Q: How does a small helical protein grip a surface where greasy side chains sit among amides, charges and exposed backbone? It has to cover the nonpolar parts without leaving buried polar groups unpaired. That is the problem at this site on the arginine repressor from Photobacterium.

The target sequence is: MNGHESQHGIISHYCEKNMTAVCKRLLQTHNFSTQDHIRDALIKEGFDDISQSTVSRLLTKLKIIKAPNVYGKRVYCVIETTNPTYIDSEIASQIEFVTHNNLVIVVKTHPGSAQLIARIIDLHPHQEILGTIAGNDTVMVAPCHIDRINDCEQAVCLSLGMI

The starting minibinder, 77 residues long, is: SSDDEDERGIDPESVRELRSIRRRMARKVERTSGGSAEILEQWFKLQYAELLLLRKKGEDAAFERLKRRVERAIESN

Computed backbone of the complex, before any changes:
């Protein structure tokens, strides 16, 4: 993006993409069986002219493994997305229900638990979850796309161990 | 060979258990409609990789906790 962003150093800094974060997001949302396919996807995200050795170093740094997906095809996986802080049956027991009104998702919790629940959702982002706000017994979750709010609800429930 | 890496260090009974879980994951994805199926597929992919690593490390309690969470998702409506 040569001509549009070169004039403002601060704006260029804020528009700069973090390649590590983009790679993690791509691996969390797509299936890649070769490093060449990962490289191609990163180039499409705006990381022009990255070498295969750069991709290899990145995957080593991220501790990426190859493992079968649900259909048995070996693909690259990021393991740290299943951070054990939310693998606790006590967390699920703090949730009364999850619902939505076609605009926002509401997670109703036991009193005092909403901020912990919201933190768990925020620590394990999904492409369908825009963000959260927590009170004492209520978490409001903003969907990225209201026309896919049921997908957002599923992502919330998966993050919280409810389904 | 590279095909052996997935199950290296895992006993045959555990391999059968993991493959059974994976088949159940695939059937659940097939029964799920719309964009929710893609989300579930990607979530299951990550959990399966974690289940493999937990078995390789002998982290049995953590494995059973994650397995229960996966099974709830498989059995949900």
């Amino acid at each position: 993006m040569n001509g549009h962003e070169s004039q403002h150093g601060i704006i260029s800094h804020y528009c700069e993409k973090n390649m590590t974060a983009v790679c993690k997001r791509l691996l969390q949302t797509h299936n890649f069986s070769t490093q060449d396919h990962i490289r191609d996807a990163l180039i499409k995200e705006g990381f022009d002219d990255i070498s295969q050795s750069t991709v290899s170093r990145l995957l080593t740094k991220l501790k990426i493994i190859k493992a079968p997906n649900v259909y048995g095809k070996r693909v690259y996986c990021v393991i740290e997305t299943t951070n054990p802080t939310y693998i606790d049956s006590e967390i699920a027991s703090q949730i009364e229900f999850v619902t939505h009104n076609n605009l926002v998702i509401v997670v109703k919790t036991h009193p005092g638990s909403a901020q912990l629940i919201a933190r768990i959702i925020d620590l394990h982002p999904h492409q369908e979850i825009l963000g959260t706000i927590a009170g004492n017994d209520t978490v409001m979750v903003a969907p990225c796309h209201i026309d896919r709010i049921n997908d957002c609800e599923q992502a919330v429930c998966l993050s919280l161990g409810m389904i | 060979s590279s095909d052996d890496e997935d199950e290296r260090g895992i006993d045959p009974e555990s391999v059968r258990e993991l493959r059974s879980i994976r088949r159940r994951m695939a059937r659940k994805v097939e029964r799920t409609s719309g964009g929710s199926a893609e989300i579930l597929e990607q979530w299951f992919k990550l959990q399966y990789a974690e289940l493999l690593l937990l078995r390789k490390k002998g982290e049995d309690a953590a494995f059973e906790r994650l397995k229960r969470r996966v099974e709830r998702a498989i059995e949900s409506n």

A: Its third helix lies across the site, with contacts from the other helices on either side. All structures and binding outcomes here are computed, with nothing measured. Each variant edits the current lead and is compared with it.

Q: What happens with E38R and K45V, both in the third helix?

A: The variant ranks worse. Binder Lys45 hydrogen-bonds to target Asn31 and the backbone of Leu27 and His30. Valine has no polar tip for this and only rests against target Ala67, Asn69 and Cys77. The new Arg38 bonds to target Gln28, His30 and Asn31, where glutamate had no steady partner, but the pose shifts and binder Ser36 loses its hydrogen bonds. Neither edit can be blamed alone.

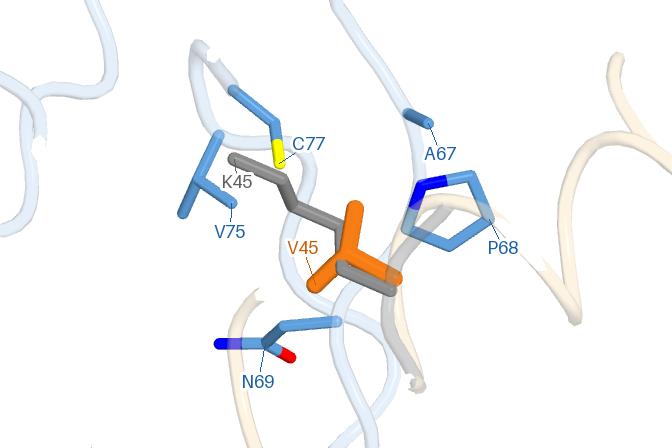
K45V near target Ala67, Asn69 and Cys77, with the old binder laid onto the new pose, the old side chain gray, the new one orange and target residues blue. In every panel, a dashed line is a polar contact in that particular model; the text goes by what most predictions agree on, which may be fewer bonds.

Q: And E41R, in the same helix?

A: Predicted affinity is far lower. Binder Glu41 hydrogen-bonds to target Asn31 and lies against Tyr71, whereas the arginine variant cannot be docked reliably. A longer side chain of opposite charge may fit poorly there.

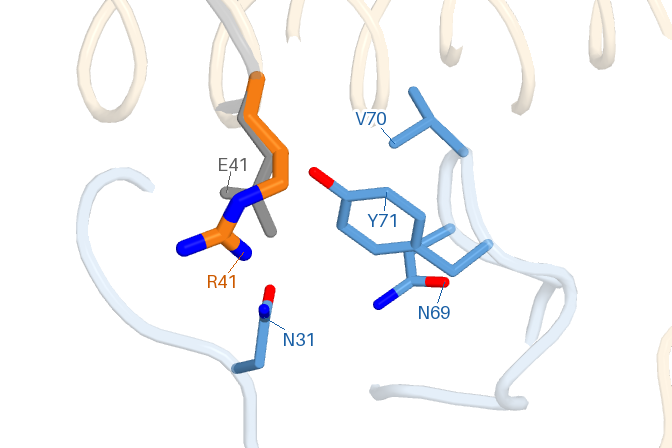
E41R near target Asn31 and Tyr71, with the variant laid onto the earlier pose.

Q: How do R22Q and K45R fare together?

A: They come out far behind in the prediction. Binder Arg22, in the second helix, normally lies over target Pro68 and Val70, and Lys45 supplies its hydrogen bonds. With no trustworthy pose for the variant, the two effects cannot be separated.

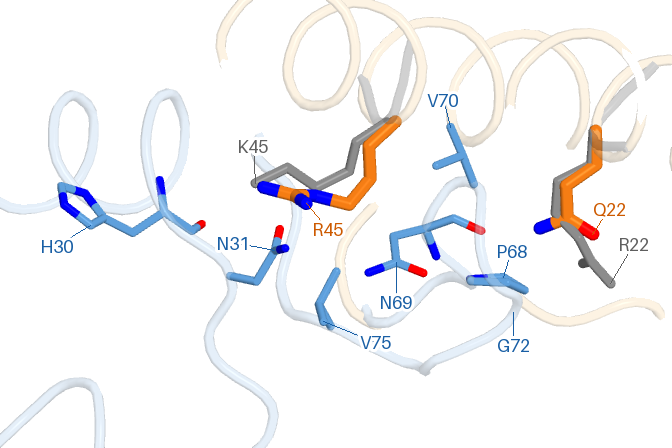
K45R and R22Q near target His30, Asn31, Pro68 and Val70, with the variant laid onto the earlier pose.

Q: What about R22V with S36N?

A: The pair is predicted to be highly damaging, and the binder's placement becomes uncertain. Valine lacks the reach of binder Arg22, while asparagine may not reproduce the bonds from Ser36 to target Asp151 and Gln154. Either could matter.

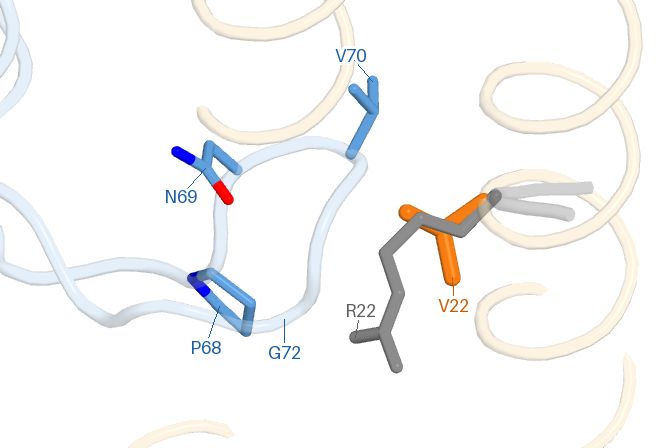
R22V near target Pro68 and Val70.

Q: What does M25E do in the second helix?

A: It ranks far worse, with no dependable pose. Binder Met25 covers target Val70. A carboxylate is costly to strip of water, so it is probably a poor neighbor for that nonpolar side chain.

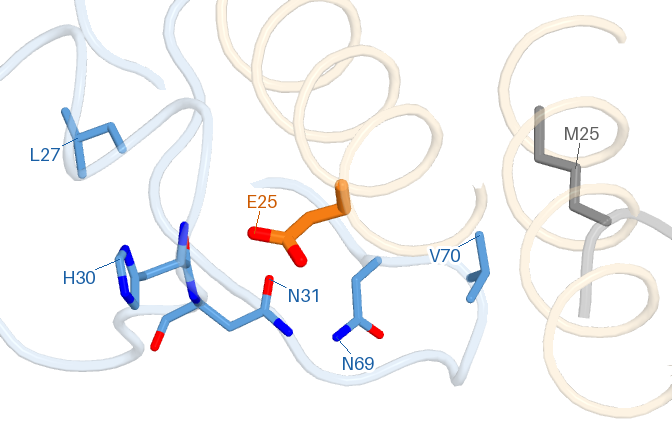
M25E near target Asn69 and Val70, with the variant laid onto the earlier pose.

Q: And D4E with I39T?

A: This variant comes out ahead in the prediction and becomes the current lead. Binder position 4, in the first helix, has no steady target contact either way. In the third helix, Ile39 lay against target Glu128, Asp151 and Ala155, while Thr39 meets His126 and Ala155. A smaller, more polar residue may suit these partly charged surroundings, though the pairing leaves the credit open. Binder Glu38 also gains a hydrogen bond to target Gln127, and Ser36 loses its bond to Gln154.

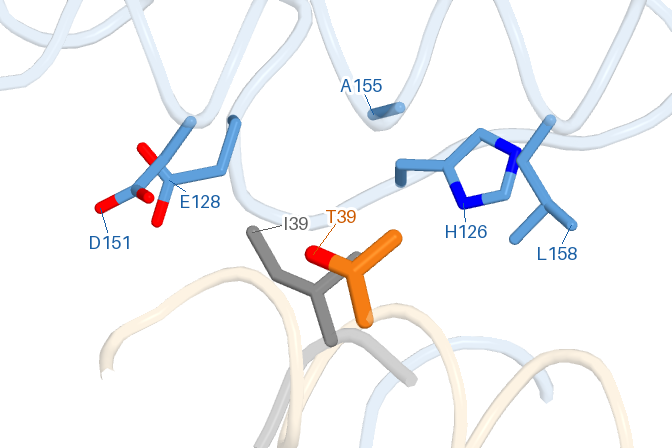
I39T near target His126, Glu128, Asp151 and Ala155.

Q: Where do D6E and R22E leave the design?

A: Far behind in the prediction, without a convincing pose. Binder Asp6, in the first helix, touches target Pro68 and forms a salt bridge with Arg74. Glutamate keeps the charge but changes the reach, while R22E reverses a charge nearby. The cause remains unresolved.

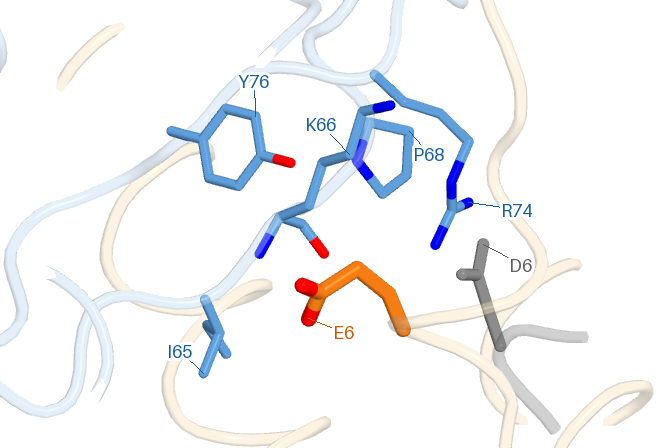
D6E near target Pro68 and Arg74.

Q: What about Q42N, which shortens a third-helix side chain by one carbon?

A: It is predicted to be very damaging. Binder Gln42 lies against target Thr29 and His30 and hydrogen-bonds to Asn31 and the His30 backbone. Asparagine keeps only the Thr29 contact. It offers the same amide, so the likely problem is reach.

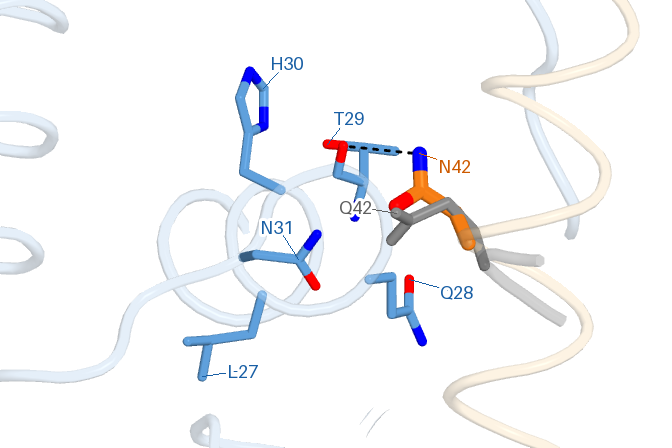
Q42N near target Thr29, His30 and Asn31.

Q: And L46Q, one helical turn along?

A: Predicted affinity is higher, and this variant becomes the current lead, carrying D4E and I39T with it. Binder Leu46 rested against target Gln28, while glutamine only grazes Gln28, Val78 and His124. The contacts do not explain the gain, though an amide may be more comfortable in this partly polar spot.

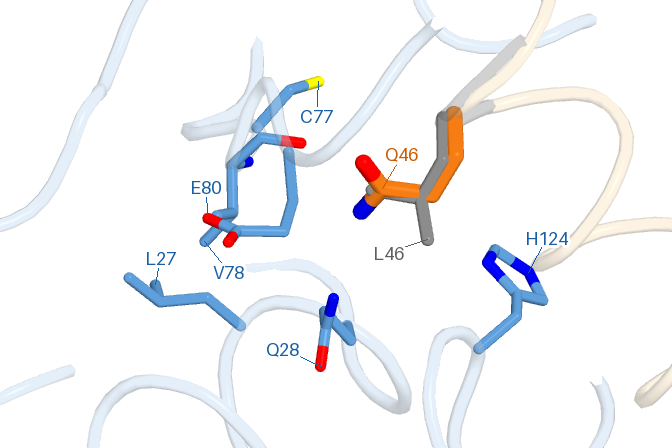
L46Q near target Gln28, Val78 and His124.

Q: How does W43I, also in the third helix, compare?

A: It ranks worse. Binder Trp43 spans target His126 and Leu158, but isoleucine holds no steady contact. Binder Thr39 and Ser36 lose contacts too, suggesting that the broad ring helps seat this end of the helix.

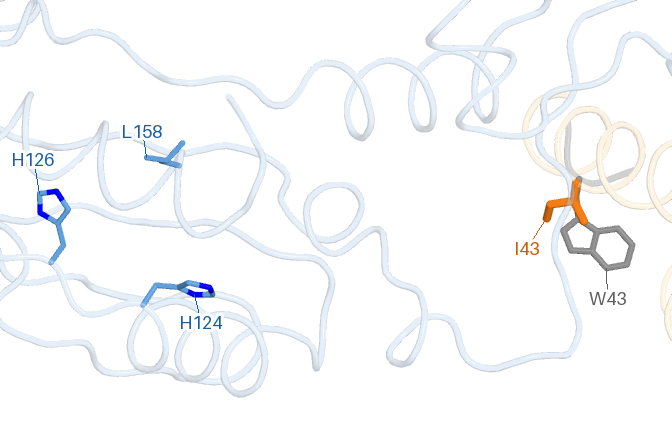
W43I near target His126 and Leu158.

Q: What comes of E50M in the third helix and A73V in the fourth?

A: Predicted affinity is lower. Both original residues only brush the target, whereas binder Met50 settles against target Ile79 and Tyr86, and Val73 against Leu158. Yet binder Arg69 and Ser76 lose their contacts with target Ile163. The added nonpolar contact may come at the expense of the fourth helix's fit.

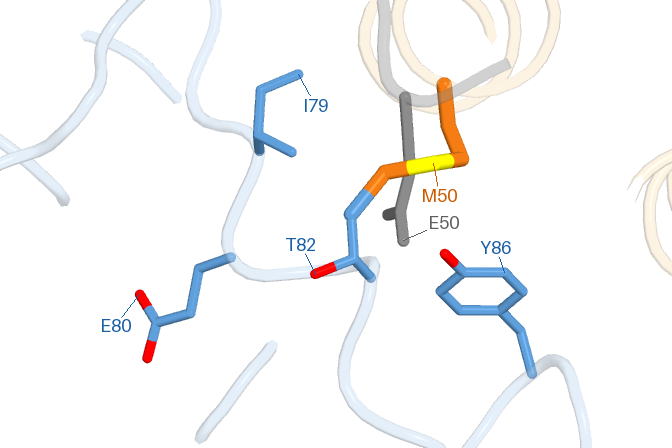
E50M near target Ile79 and Tyr86.

Q: And E38K with Q42G?

A: That variant ranks far worse. Binder Lys38 trades a faint contact with target Gln127 for Thr29, but Gly42 has no side chain to bond with His30 and Asn31. New hydrogen bonds from binder Gln46 and Glu50 do not compensate. Losing the glutamine is a plausible cause, given Q42N, though glycine can also loosen a helix and Lys38 may contribute.

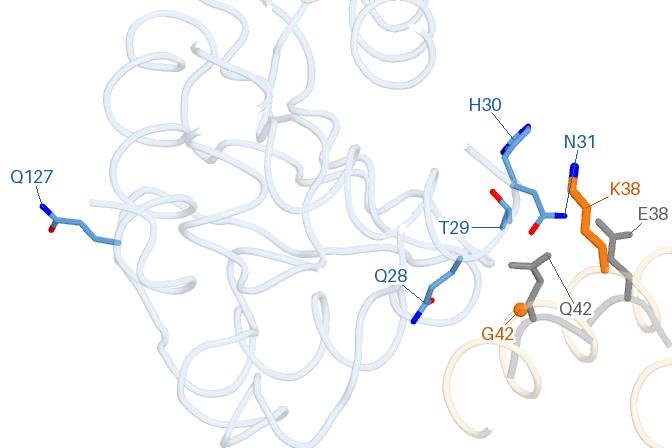
Q42G and E38K near target Thr29, His30, Asn31 and Gln127.

Q: What do Q42E and Q46Y do together?

A: They are predicted to be strongly damaging, leaving no reliable pose. Glutamate matches the length of binder Gln42 but lacks its hydrogen-bond-donating amide. Tyrosine adds bulk where Gln46 only skimmed the target. Both explanations are conjectures.

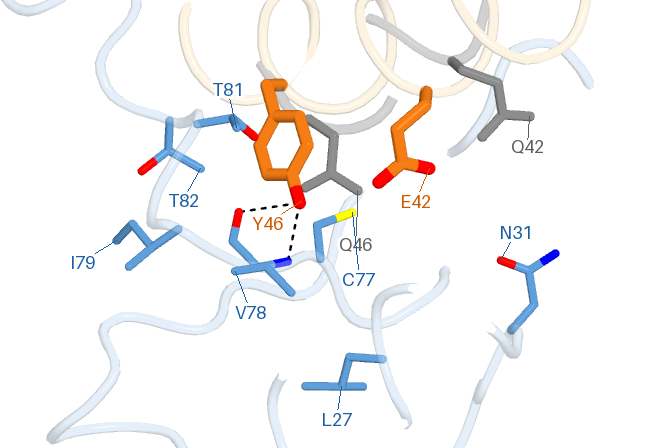
Q46Y and Q42E near target Leu27, Asn31 and Val78.

Q: How about L52F, farther along the third helix?

A: It comes out behind in the prediction. Binder Leu52 lightly touches target Ala67 and Pro68, and phenylalanine finds no steady partner. The larger ring adds no grip, but so small a change in contacts does not explain the decline.

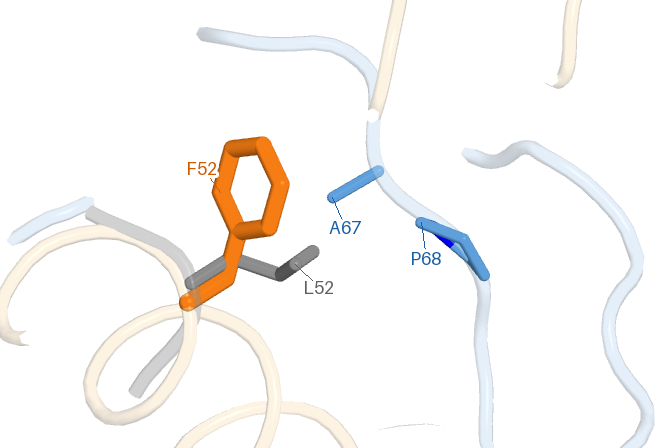
L52F near target Ala67 and Pro68.

Q: And K45R with R65M in the fourth helix?

A: Predicted affinity is much lower. Binder Arg45 keeps the lysine's partners and adds a bond to the backbone of target Gln28, while position 65 goes from grazing target Asn83 to resting on Thr85. However, binder Arg22, Glu41 and Gln42 lose contact with target Pro68, Tyr71 and His30, respectively. The bulkier arginine tip may disturb its neighbors, although K45R is not isolated here.

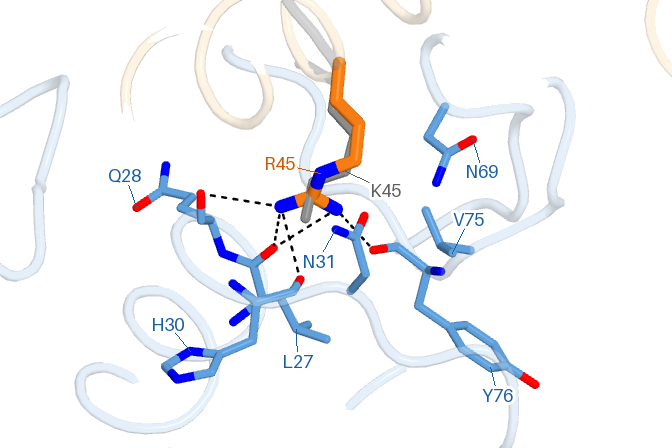
K45R near target Leu27, Gln28, His30 and Asn31.

Q: What happens with T39I, which restores the starting residue?

A: It ranks worse. Binder Thr39 meets target His126 and Ala155, while isoleucine now makes no steady contact, and binder Ser36 loses its bond to target Asp151. This single edit supports threonine as a contributor to the earlier gain.

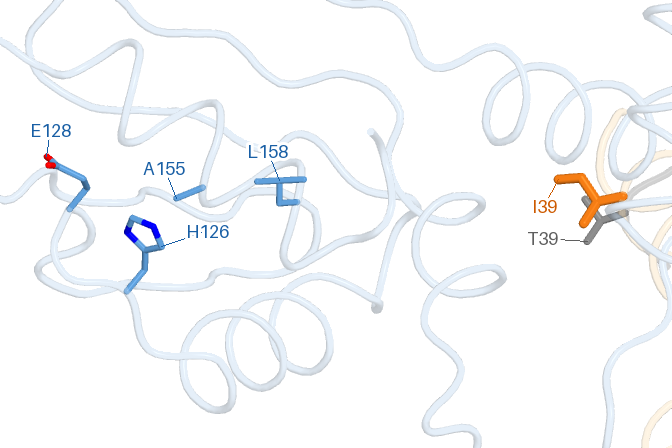
T39I near target His126 and Ala155.

Q: And E41L?

A: It is predicted to be damaging. Binder Glu41 touches target Tyr71 in the current lead, and leucine touches both Tyr71 and Val70, so lost contact is no explanation. Since arginine also fared badly, the negative charge may matter, perhaps by balancing binder Lys45 a turn away.

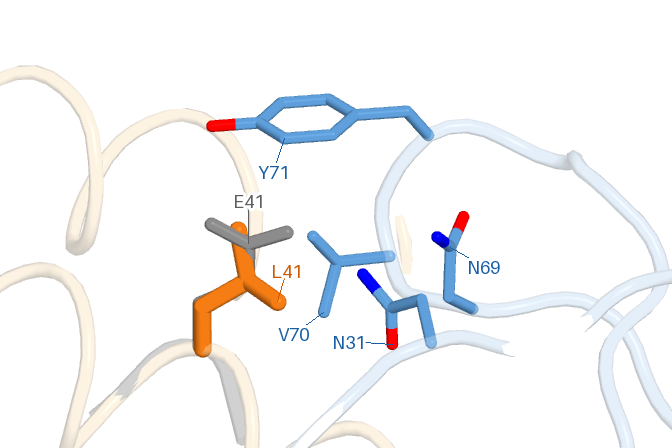
E41L near target Val70 and Tyr71.

Q: How does R22T with R65K fare?

A: It falls far behind in the prediction. Binder Thr22 keeps target Val70 but no longer reaches Pro68, which binder Asp6 also loses. Lys65 stays peripheral, brushing target Thr85 and Asp88. Poorer coverage of Pro68 may be responsible, but every replacement of Arg22 comes with a second edit.

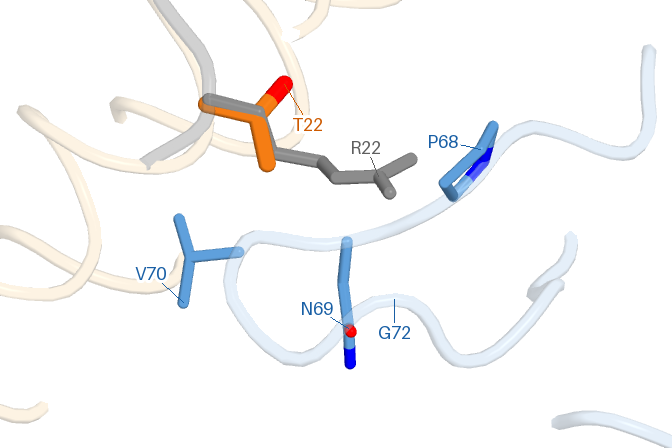
R22T near target Pro68 and Val70.

Q: Which design is best overall?

A: The one carrying D4E, I39T and L46Q. It ranks far better than the start, and its interface is predicted with confidence.

Its sequence is: SSDEEDERGIDPESVRELRSIRRRMARKVERTSGGSAETLEQWFKQQYAELLLLRKKGEDAAFERLKRRVERAIESN

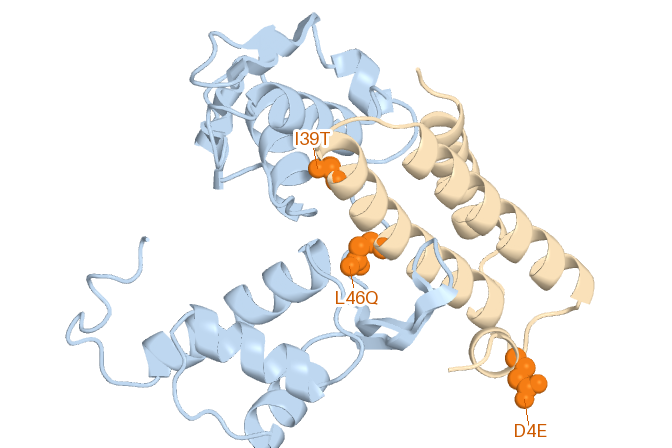
The whole final complex, with the target pale blue, the binder pale orange and the side chains that differ from the start as orange spheres.

Q: What does this target want from a binder?

A: The predictions favor precisely placed hydrogen bonds flanked by nonpolar contact. Binder Gln42 and Lys45 serve target Asn31 and the nearby backbone, suggesting a need for a full-length amide and a slender, positively charged chain. Target Pro68 and Val70 are covered by binder Arg22, Met25, Ala26, Phe44 and Tyr48, with Asp6 pairing with target Arg74. At target His126 and Leu158, the broad ring of binder Trp43 is favored, with small, polar Thr39 beside it. Binder Ser36 bonds to target Asp151, and Arg69 to the backbone of Leu158 and Ile163. Glutamate is preferred at binder position 41, and glutamine over leucine at 46.

The predictions argue against shortening binder Gln42, putting an acid at 25 or shrinking Trp43 and, less certainly, against replacing Arg22 or Lys45. Extra nonpolar bulk at the margins brings no predicted benefit in these variants, so any new contact has to be weighed against those it disturbs.